The target is a DUF4288 domain-containing protein from Bacillus.

Target sequence: MRQLYSAKLLFESISSPSNMPDKIFEERIILVRAKNHRKVKDIVKKSFPEETFENAAGGQTTIKLAAILDVFELIDHLDQESLHLSEVYSRHLIFDKETSAKEAIEAYSLDK

Starting nanobody, numbered sequentially along the chain: EVQLVESGGGLVQAGGSLRLSCVASGIKLSDYFTAWYRQPPGNERDWVATIGRRTTEYADSVKGRFTVSRDNAKNTLYLQMNSLEPEDTATYYCWDHLQNIWGQGTLVTVSS

The predicted pose of the binder on its target:
Amino acid sequence: MRQLYSAKLLFESISSPSNMPDKIFEERIILVRAKNHRKVKDIVKKSFPEETFENAAGGQTTIKLAAILDVFELIDHLDQESLHLSEVYSRHLIFDKETSAKEAIEAYSLDK
Amino acid sequence: EVQLVESGGGLVQAGGSLRLSCVASGIKLSDYFTAWYRQPPGNERDWVATIGRRTTEYADSVKGRFTVSRDNAKNTLYLQMNSLEPEDTATYYCWDHLQNIWGQGTLVTVSS
Repeated sequence: MRQLYSAKLLFESISSPSNMPDKIFEERIILVRAKNHRKVKDIVKKSFPEETFENAAGGQTTIKLAAILDVFELIDHLDQESLHLSEVYSRHLIFDKETSAKEAIEAYSLDK
Repeated sequence: EVQLVESGGGLVQAGGSLRLSCVASGIKLSDYFTAWYRQPPGNERDWVATIGRRTTEYADSVKGRFTVSRDNAKNTLYLQMNSLEPEDTATYYCWDHLQNIWGQGTLVTVSS
């Protein structure tokens, strides 16, 4: 029996020649149907192989799956009628008691 | 040959608006992400906005004032800049992630 999971993925971009000031990562959250957590990781790794191609700057661009950051089994049933406001990712973050909201946002904000 | 060409820069008074264009040739802009950067006089290039496959993202300093968009039929990236301020004065560049190339830039000068 397959279950529904959400997986939080981190992709890394590496380009040559070095010609820009920033290092670029992409975070994606995707839904995956699998038998268990281990199978989710196997499916993701096979579905997102490293890609390298020649670029117009005379070098190469590589995009690779750098990490599977989190995998969560979805308890709620998802369908088109119930997608609005559906929780597809959830994790409790535990900080020192004195941590302010501003500090937590700075450490974990996706929308910065 | 692969090329990005920016246009639409000029002199504008504070509070005004400009629309920048980045026309691509030899590549297709629609599949990955393309970004606007700007280089203030005497400074490094700073990230302004990104348009990806499904999302747009903005630097804090331009949120609510600038809008990035893409016209796939014209293979053109746009930056709509509203409520311009003198600190927006810079040469604006587009950059394509996959091809790792920059355009030559278009100068925006905002007078007070």

All structures and binding outcomes described here are computed, and none is an experimental measurement.

The first trial, with the starting nanobody as the reference, makes the replacement p.Leu98Arg in CDR3, and predicted binding is unchanged. Like leucine, arginine lies against target Phe53 and forms a hydrogen bond from its backbone to target Thr61. Its long aliphatic stem can plausibly stand in for leucine beside the aromatic ring. Binder Gln99 loses a backbone hydrogen bond to target Ala57 at no evident cost. The replacement is not kept.

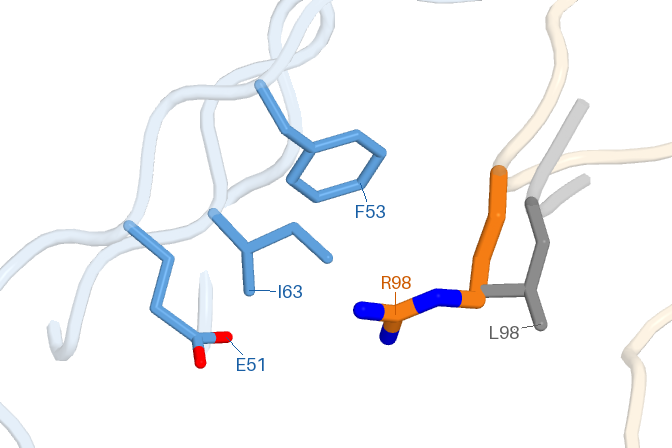
Close-up of p.Leu98Arg near target Glu51, Phe53 and Ile63, with the old side chain in gray (overlaid on the new pose), the new one in orange and target residues in blue. Throughout, dashed lines are the polar contacts of just the one model drawn; the text follows the consensus of the predictions, so the two can differ.

With p.Asn100Leu, also in CDR3, predicted binding is reduced. Binder Asn100 rests against target Ser15 and Asn55, hydrogen-bonds through its side chain to the backbone of target Pro17, and bonds through its own backbone to target Asn19. Leucine touches Ser15, Pro17, Asn55 and Ala57 but makes neither bond, and several neighboring contacts shift. The site appears to value a polar amide above nonpolar contact, and Asn100 stays.

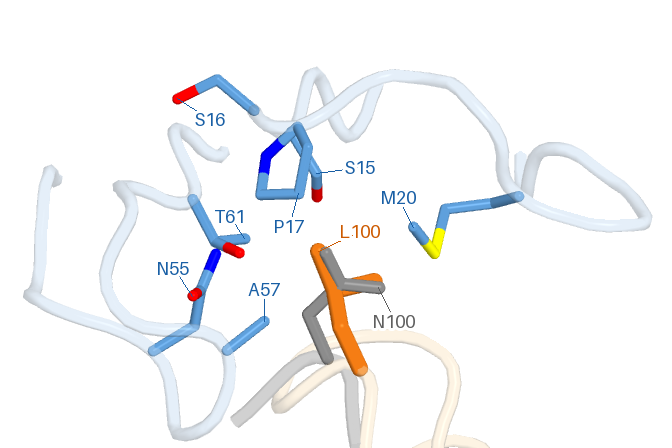
The replacement p.Asn100Leu among target Ser15, Pro17, Met20, Asn55 and Ala57.

The CDR3 replacement p.Gln99Asn leaves predicted binding unchanged. The shorter amide keeps its contact and backbone-to-backbone hydrogen bond with target Ala56, but loses the side-chain bond to that residue and the backbone bond to target Ala57. Elsewhere, the salt bridge from binder Arg53 to target Glu26 and the contact of binder Ile101 with Ala57 disappear. None of the lost interactions seems essential, and the reference keeps Gln99.

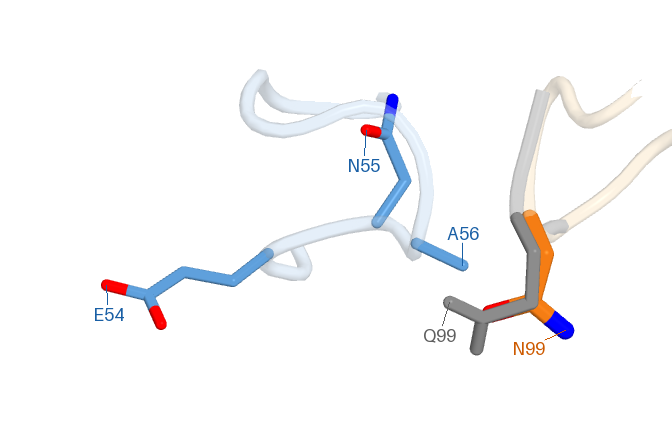
The replacement p.Gln99Asn beside target Glu54, Asn55 and Ala56.

The next trial combines p.Thr34Leu in CDR1 with p.Leu98Pro in CDR3, and predicted binding stays at the same level. Binder position 34 has no consistent target contact with either side chain. Proline at 98 preserves the Phe53 contact and the backbone bond to target Thr61, and also rests against Thr61. The loop apparently accommodates the rigid ring, but neither replacement is carried forward.

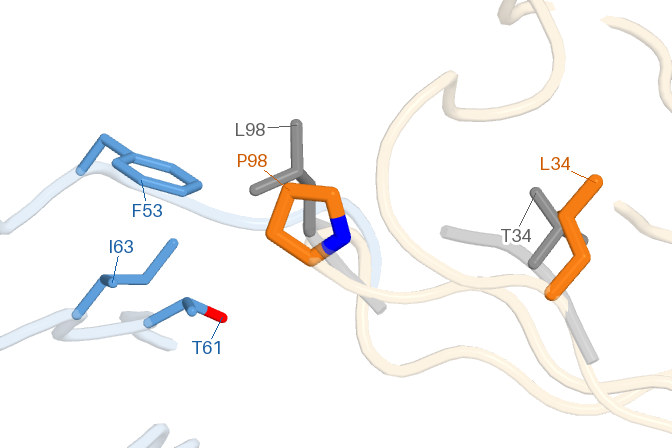
The replacements p.Thr34Leu and p.Leu98Pro, with target Phe53, Thr61 and Ile63.

Introducing p.Asn100Phe in CDR3 greatly reduces predicted binding. The modelled complex is too uncertain for contacts to be assigned to the new residue. Phenylalanine is much bulkier than asparagine and cannot reproduce its side-chain hydrogen bond to the backbone of target Pro17, which may explain the loss. The reference retains Asn100.

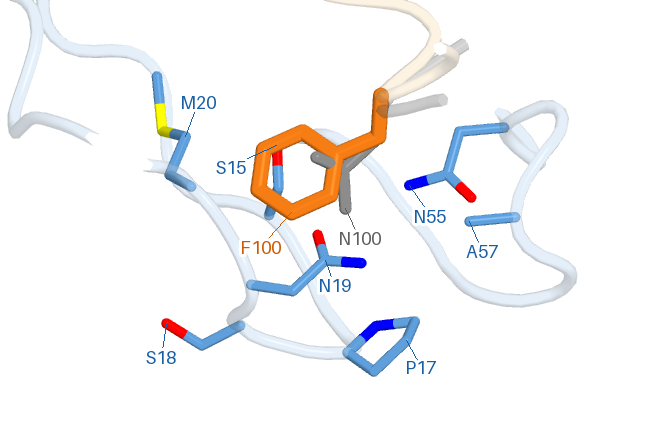
The replacement p.Asn100Phe, with target Ser15, Pro17, Asn19, Met20 and Asn55.

When p.Asp31Asn in CDR1 accompanies p.Leu98Pro in CDR3, predicted binding is unchanged. Binder residue 31 makes no lasting contact with the target, whether charged or neutral. Pro98 again meets target Phe53 and Thr61 and keeps the backbone bond, while binder Ile101 loses touch with target Ala57. Proline thus appears tolerated in both pairings, with no sign of benefit, and this pair is also set aside.

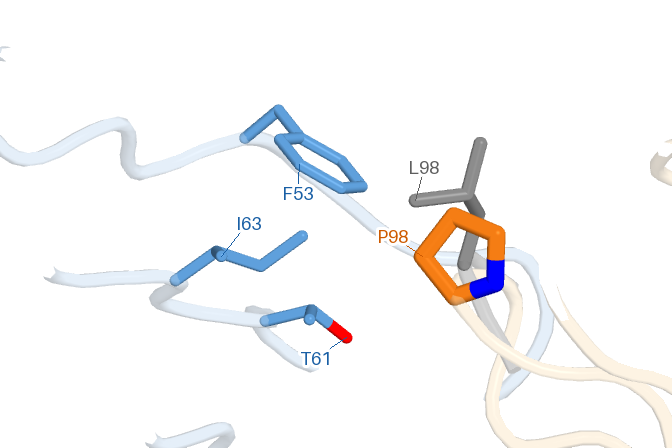
The replacement p.Leu98Pro against target Phe53, Thr61 and Ile63.

In CDR2, p.Arg53Tyr produces no appreciable change in predicted binding. Binder Arg53 forms a salt bridge with target Glu26 but also lies near the positive charge of target Arg28, whereas tyrosine engages no target residue consistently. Attraction and repulsion may roughly cancel here, so that removing both makes little difference. Arg53 remains in the reference.

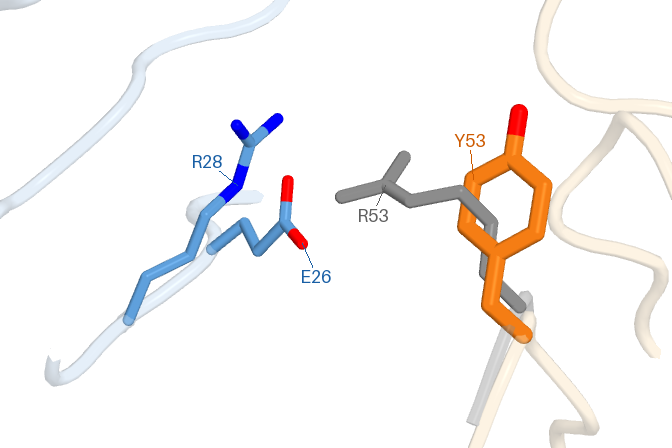
The replacement p.Arg53Tyr near target Glu26 and Arg28.

Predicted binding is unchanged by p.His97Phe in CDR3. Binder His97 hydrogen-bonds to target Ser13 and lies against that residue and Ile63. Phenylalanine gives up the bond, keeps both contacts and reaches target Ile24 as well. On this partly hydrophobic strand surface, the added nonpolar contact may compensate for the lost polar one. The replacement is not adopted.

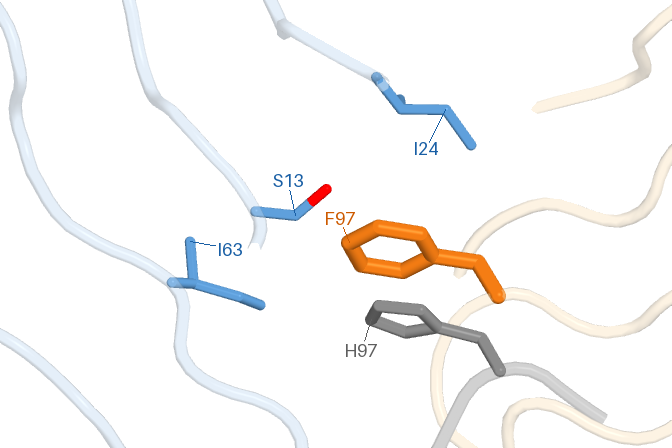
The replacement p.His97Phe with target Ser13, Ile24 and Ile63.

With p.Thr34Asn in CDR1, predicted binding is improved. Neither threonine nor asparagine at this binder position makes sustained contact with the target, so the contacts do not explain the gain. An indirect effect on the nanobody's loop conformation is possible but not demonstrated. The Asn34 design becomes the reference.

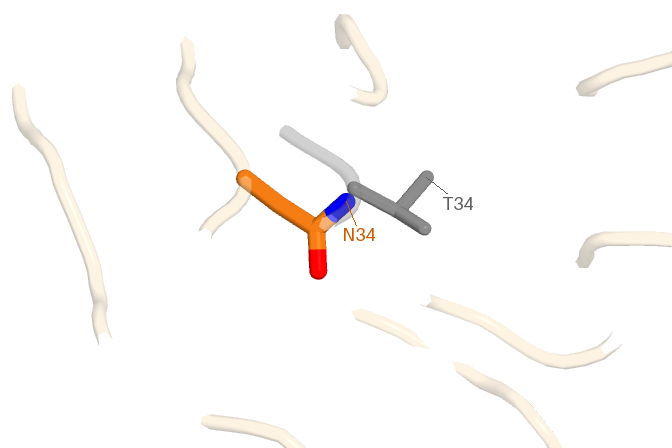
The replacement p.Thr34Asn, with no target residue close enough to be drawn.

Together, the CDR2 replacements p.Gly52Ser and p.Thr55Leu leave predicted binding where it was. Neither binder position holds a stable target contact before or after, so the added hydroxyl and hydrophobic bulk find no partner. The neighboring Arg53 loses its salt bridge to target Glu26, again suggesting that this bridge contributes little. Both replacements are dropped.

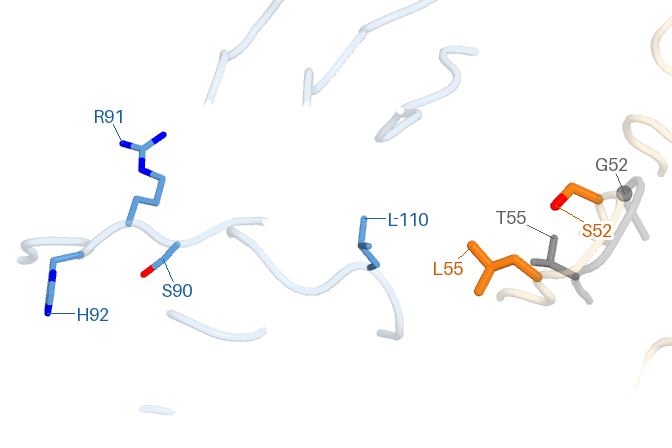
The replacements p.Gly52Ser and p.Thr55Leu, with target Ser90, Arg91, His92 and Leu110.

The CDR3 replacement p.Leu98Ile improves predicted binding. In the current reference, binder Leu98 retains only its backbone hydrogen bond to target Thr61. Isoleucine keeps that bond and restores contact with target Phe53. Leucine, arginine and proline have all touched Phe53 in earlier designs, so the advantage may lie in how isoleucine does so: branched close to the backbone, it could steady the loop against the target's strands. Ile98 joins Asn34 in the new reference.

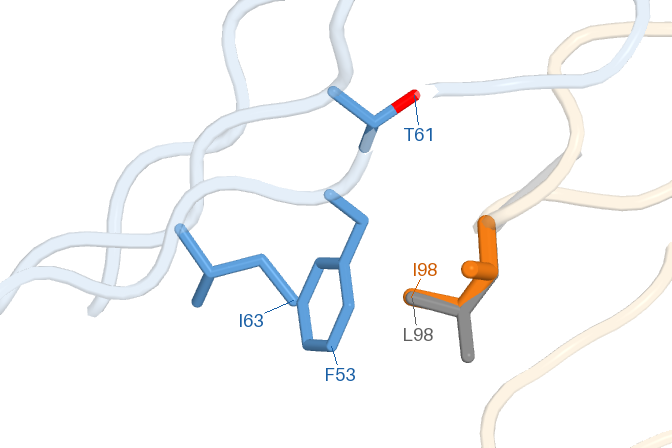
The replacement p.Leu98Ile beside target Phe53, Thr61 and Ile63.

For p.Glu57Asp in CDR2, predicted binding is unchanged. The replacement shortens an acidic side chain, and neither form contacts the target consistently. Elsewhere, binder Lys63 in the framework gains a salt bridge to target Asp111, while binder Tyr32 loses contact with target Ile63. These shifts have no evident net effect, and Glu57 is retained.

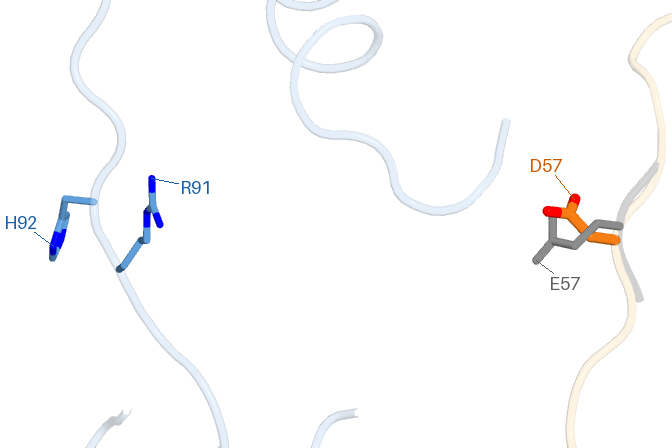
The replacement p.Glu57Asp, with target Arg91 and His92.

Pairing p.Glu57Tyr in CDR2 with p.Ile98Leu in CDR3 reduces predicted binding. Binder Tyr57 finds no regular partner on the target. Leu98 keeps the Phe53 contact and the backbone bond to Thr61, and binder Gln99 even regains its backbone bond to target Ala57, so the contacts offer no clear cause. The result agrees with the earlier preference for isoleucine over leucine, although Tyr57 may also contribute. The reference keeps Glu57 and Ile98.

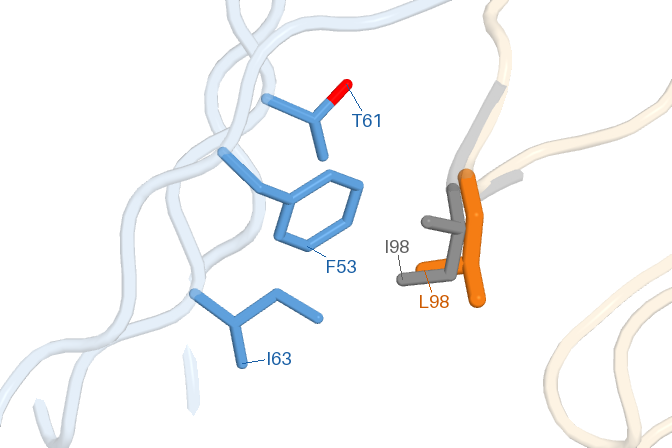
The replacement p.Ile98Leu with target Phe53, Thr61 and Ile63.

A trial of p.Phe33Met in CDR1 with p.His97Leu in CDR3 gives improved predicted binding. Binder Met33 lies against target Ile24, as phenylalanine did. Leu97 lacks the histidine's hydrogen bond to target Ser13 and only grazes Ser13, Ser15, Thr61 and Ile63. The gain is therefore not explained by added contacts. Flexible aliphatic side chains may let the surfaces settle together more easily than two rings do, but neither replacement can be credited separately. Both enter the reference.

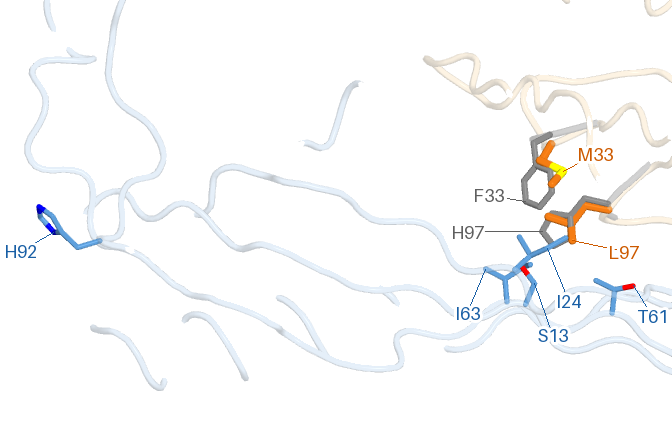
The replacements p.Phe33Met and p.His97Leu, with target Ser13, Ile24, Thr61, Ile63 and His92.

Under the CDR3 replacements p.Ile98Gln and p.Asn100Tyr, predicted binding is greatly reduced. Binder Gln98 keeps the Phe53 contact and Thr61 bond but loses the contact that Ile98 now makes with target Ile63. Tyr100 spreads across target Ser15, Pro17 to Met20, and Asn55, retaining the backbone bond to Asn19 but not the side-chain bond to Pro17. Binder Tyr32 gains a hydrogen bond to target Glu51. The earlier losses at position 100 make tyrosine the likelier cause, although this trial does not isolate it. Neither replacement is kept.

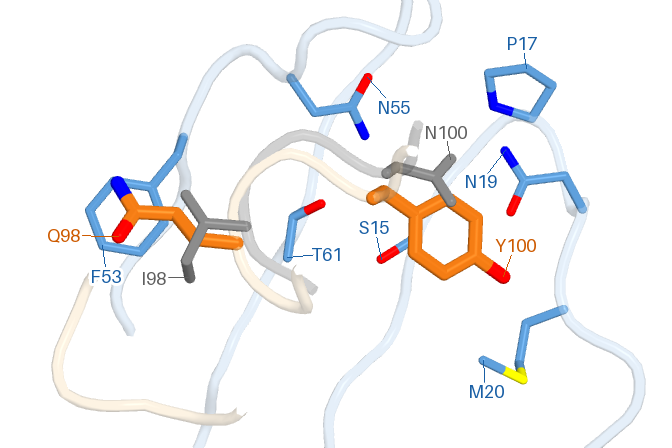
The replacements p.Ile98Gln and p.Asn100Tyr among target Ser15, Pro17, Asn19, Met20, Phe53, Asn55 and Thr61.

Tested on the current reference, p.Asn100Phe greatly reduces predicted binding. This time the ring can be placed: it touches the same target residues as tyrosine, and the backbone bond to Asn19 survives. Leucine, tyrosine and phenylalanine all touch more of the target than asparagine, yet all lack its side-chain bond to the Pro17 backbone. That bond probably matters more than the extent of contact, and aromatic bulk may add crowding. Asn100 is preserved.

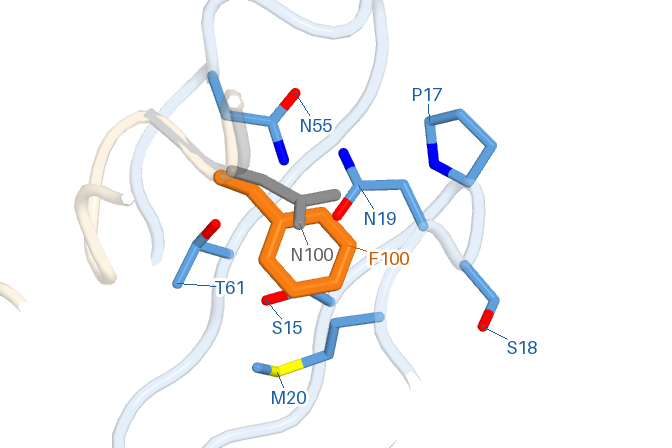
The replacement p.Asn100Phe against target Ser15, Pro17, Ser18, Asn19, Met20 and Asn55.

Predicted binding holds steady with p.Leu97Met in CDR3. Where leucine only brushes the target, methionine sits against Ser13 and Ile63 and adds a backbone hydrogen bond to Thr61. Binder Arg53 meanwhile loses a contact with target Arg28. Closer contact at position 97 brings no evident advantage, which suggests a fairly permissive site, and Leu97 stays.

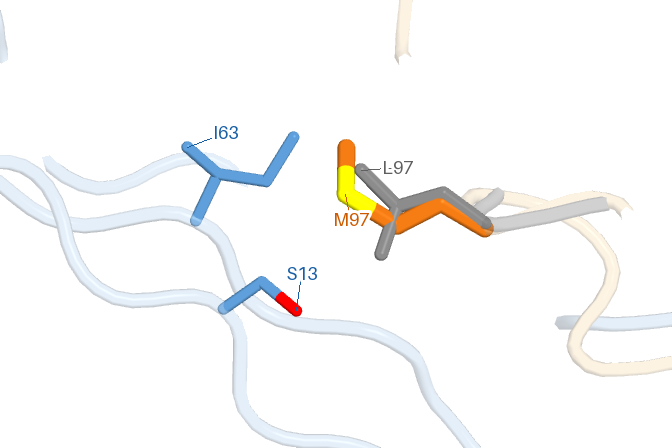
The replacement p.Leu97Met beside target Ser13 and Ile63.

The replacement p.Gln99Arg in CDR3 results in reduced predicted binding. Arginine keeps the backbone-to-backbone bond with target Ala56 but loses both the side-chain bond and the close fit against that residue. Binder Ile101 also parts from target Ala57. Asparagine lacked the same side-chain bond and Ala57 contact without penalty, so the lost fit against Ala56, or the new charge, is the likelier explanation. The reference keeps Gln99.

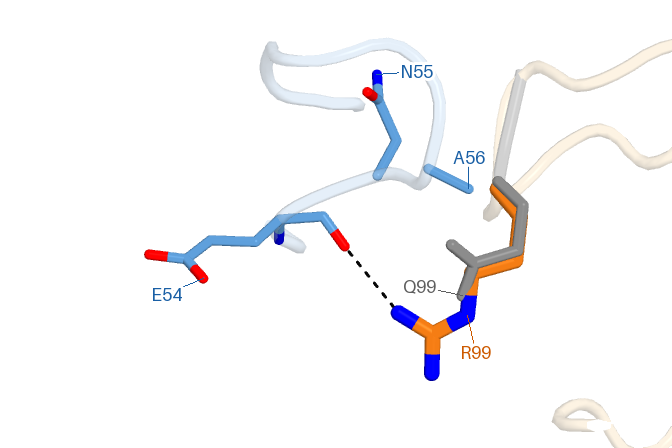
The replacement p.Gln99Arg near target Glu54, Asn55 and Ala56.

With p.Ile101Tyr in CDR3, predicted binding is unchanged. Tyrosine covers target Ala56 and Ala57 as isoleucine does, while binder Arg53 loses its contact with target Arg28. These small loop residues seem to accept either an aliphatic or an aromatic partner, and the larger ring reaches nothing new. The replacement is not carried forward.

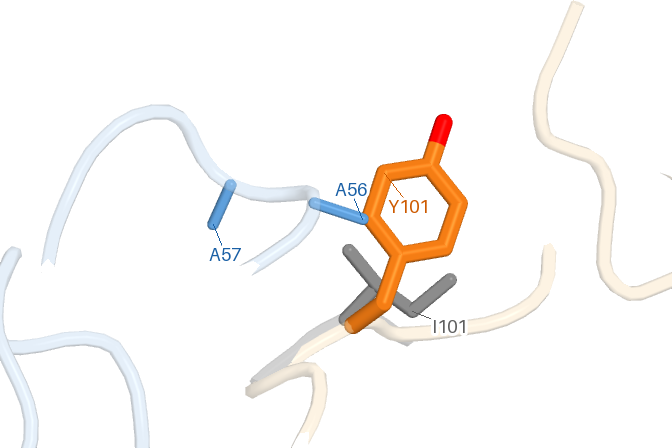
The replacement p.Ile101Tyr against target Ala56 and Ala57.

The best design overall carries p.Phe33Met, p.Thr34Asn, p.His97Leu and p.Leu98Ile. Its predicted binding is greatly improved over the starting nanobody, and its interface is modelled with moderate confidence.

Final sequence: EVQLVESGGGLVQAGGSLRLSCVASGIKLSDYMNAWYRQPPGNERDWVATIGRRTTEYADSVKGRFTVSRDNAKNTLYLQMNSLEPEDTATYYCWDLIQNIWGQGTLVTVSS

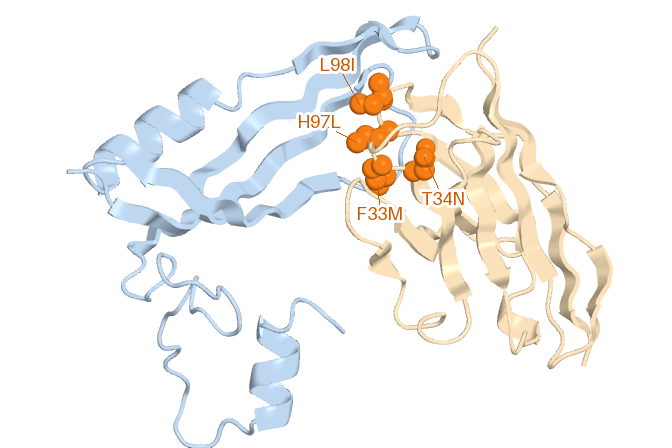
The final complex, with the target in pale blue, the binder in pale orange and the side chains that differ from the start as orange spheres.

Against this target, the predictions favor a CDR3 that combines backbone hydrogen bonds with closely fitted side chains. The clearest preference is for asparagine at binder position 100, where a small polar amide can bond to the backbone of target Pro17. Position 98 favors isoleucine against target Phe53 and Ile63, with its backbone bonded to Thr61. Position 99 accepts a neutral amide, glutamine or asparagine, against target Ala56, and position 101 accepts isoleucine or tyrosine over Ala56 and Ala57. Methionine at 33, beside target Ile24, and leucine at 97 are favored as a pair, and methionine serves equally well at 97. Asparagine is favored at 34 despite having no steady target contact.

The rest of the modelled interface includes binder Tyr37, Trp95 and Trp102 over target Met20, Pro21 and Ile24, with hydrogen bonds from Tyr37 to target Asp22 and from Trp102 to the backbone of target Asn19. These aromatic residues are never varied, so their importance is untested, whereas the salt bridge from binder Arg53 appears dispensable. The predictions argue against arginine at 99, against a return to leucine at 98 and, above all, against hydrophobic or aromatic side chains at 100, where broader contact does not appear to replace a well-placed hydrogen bond.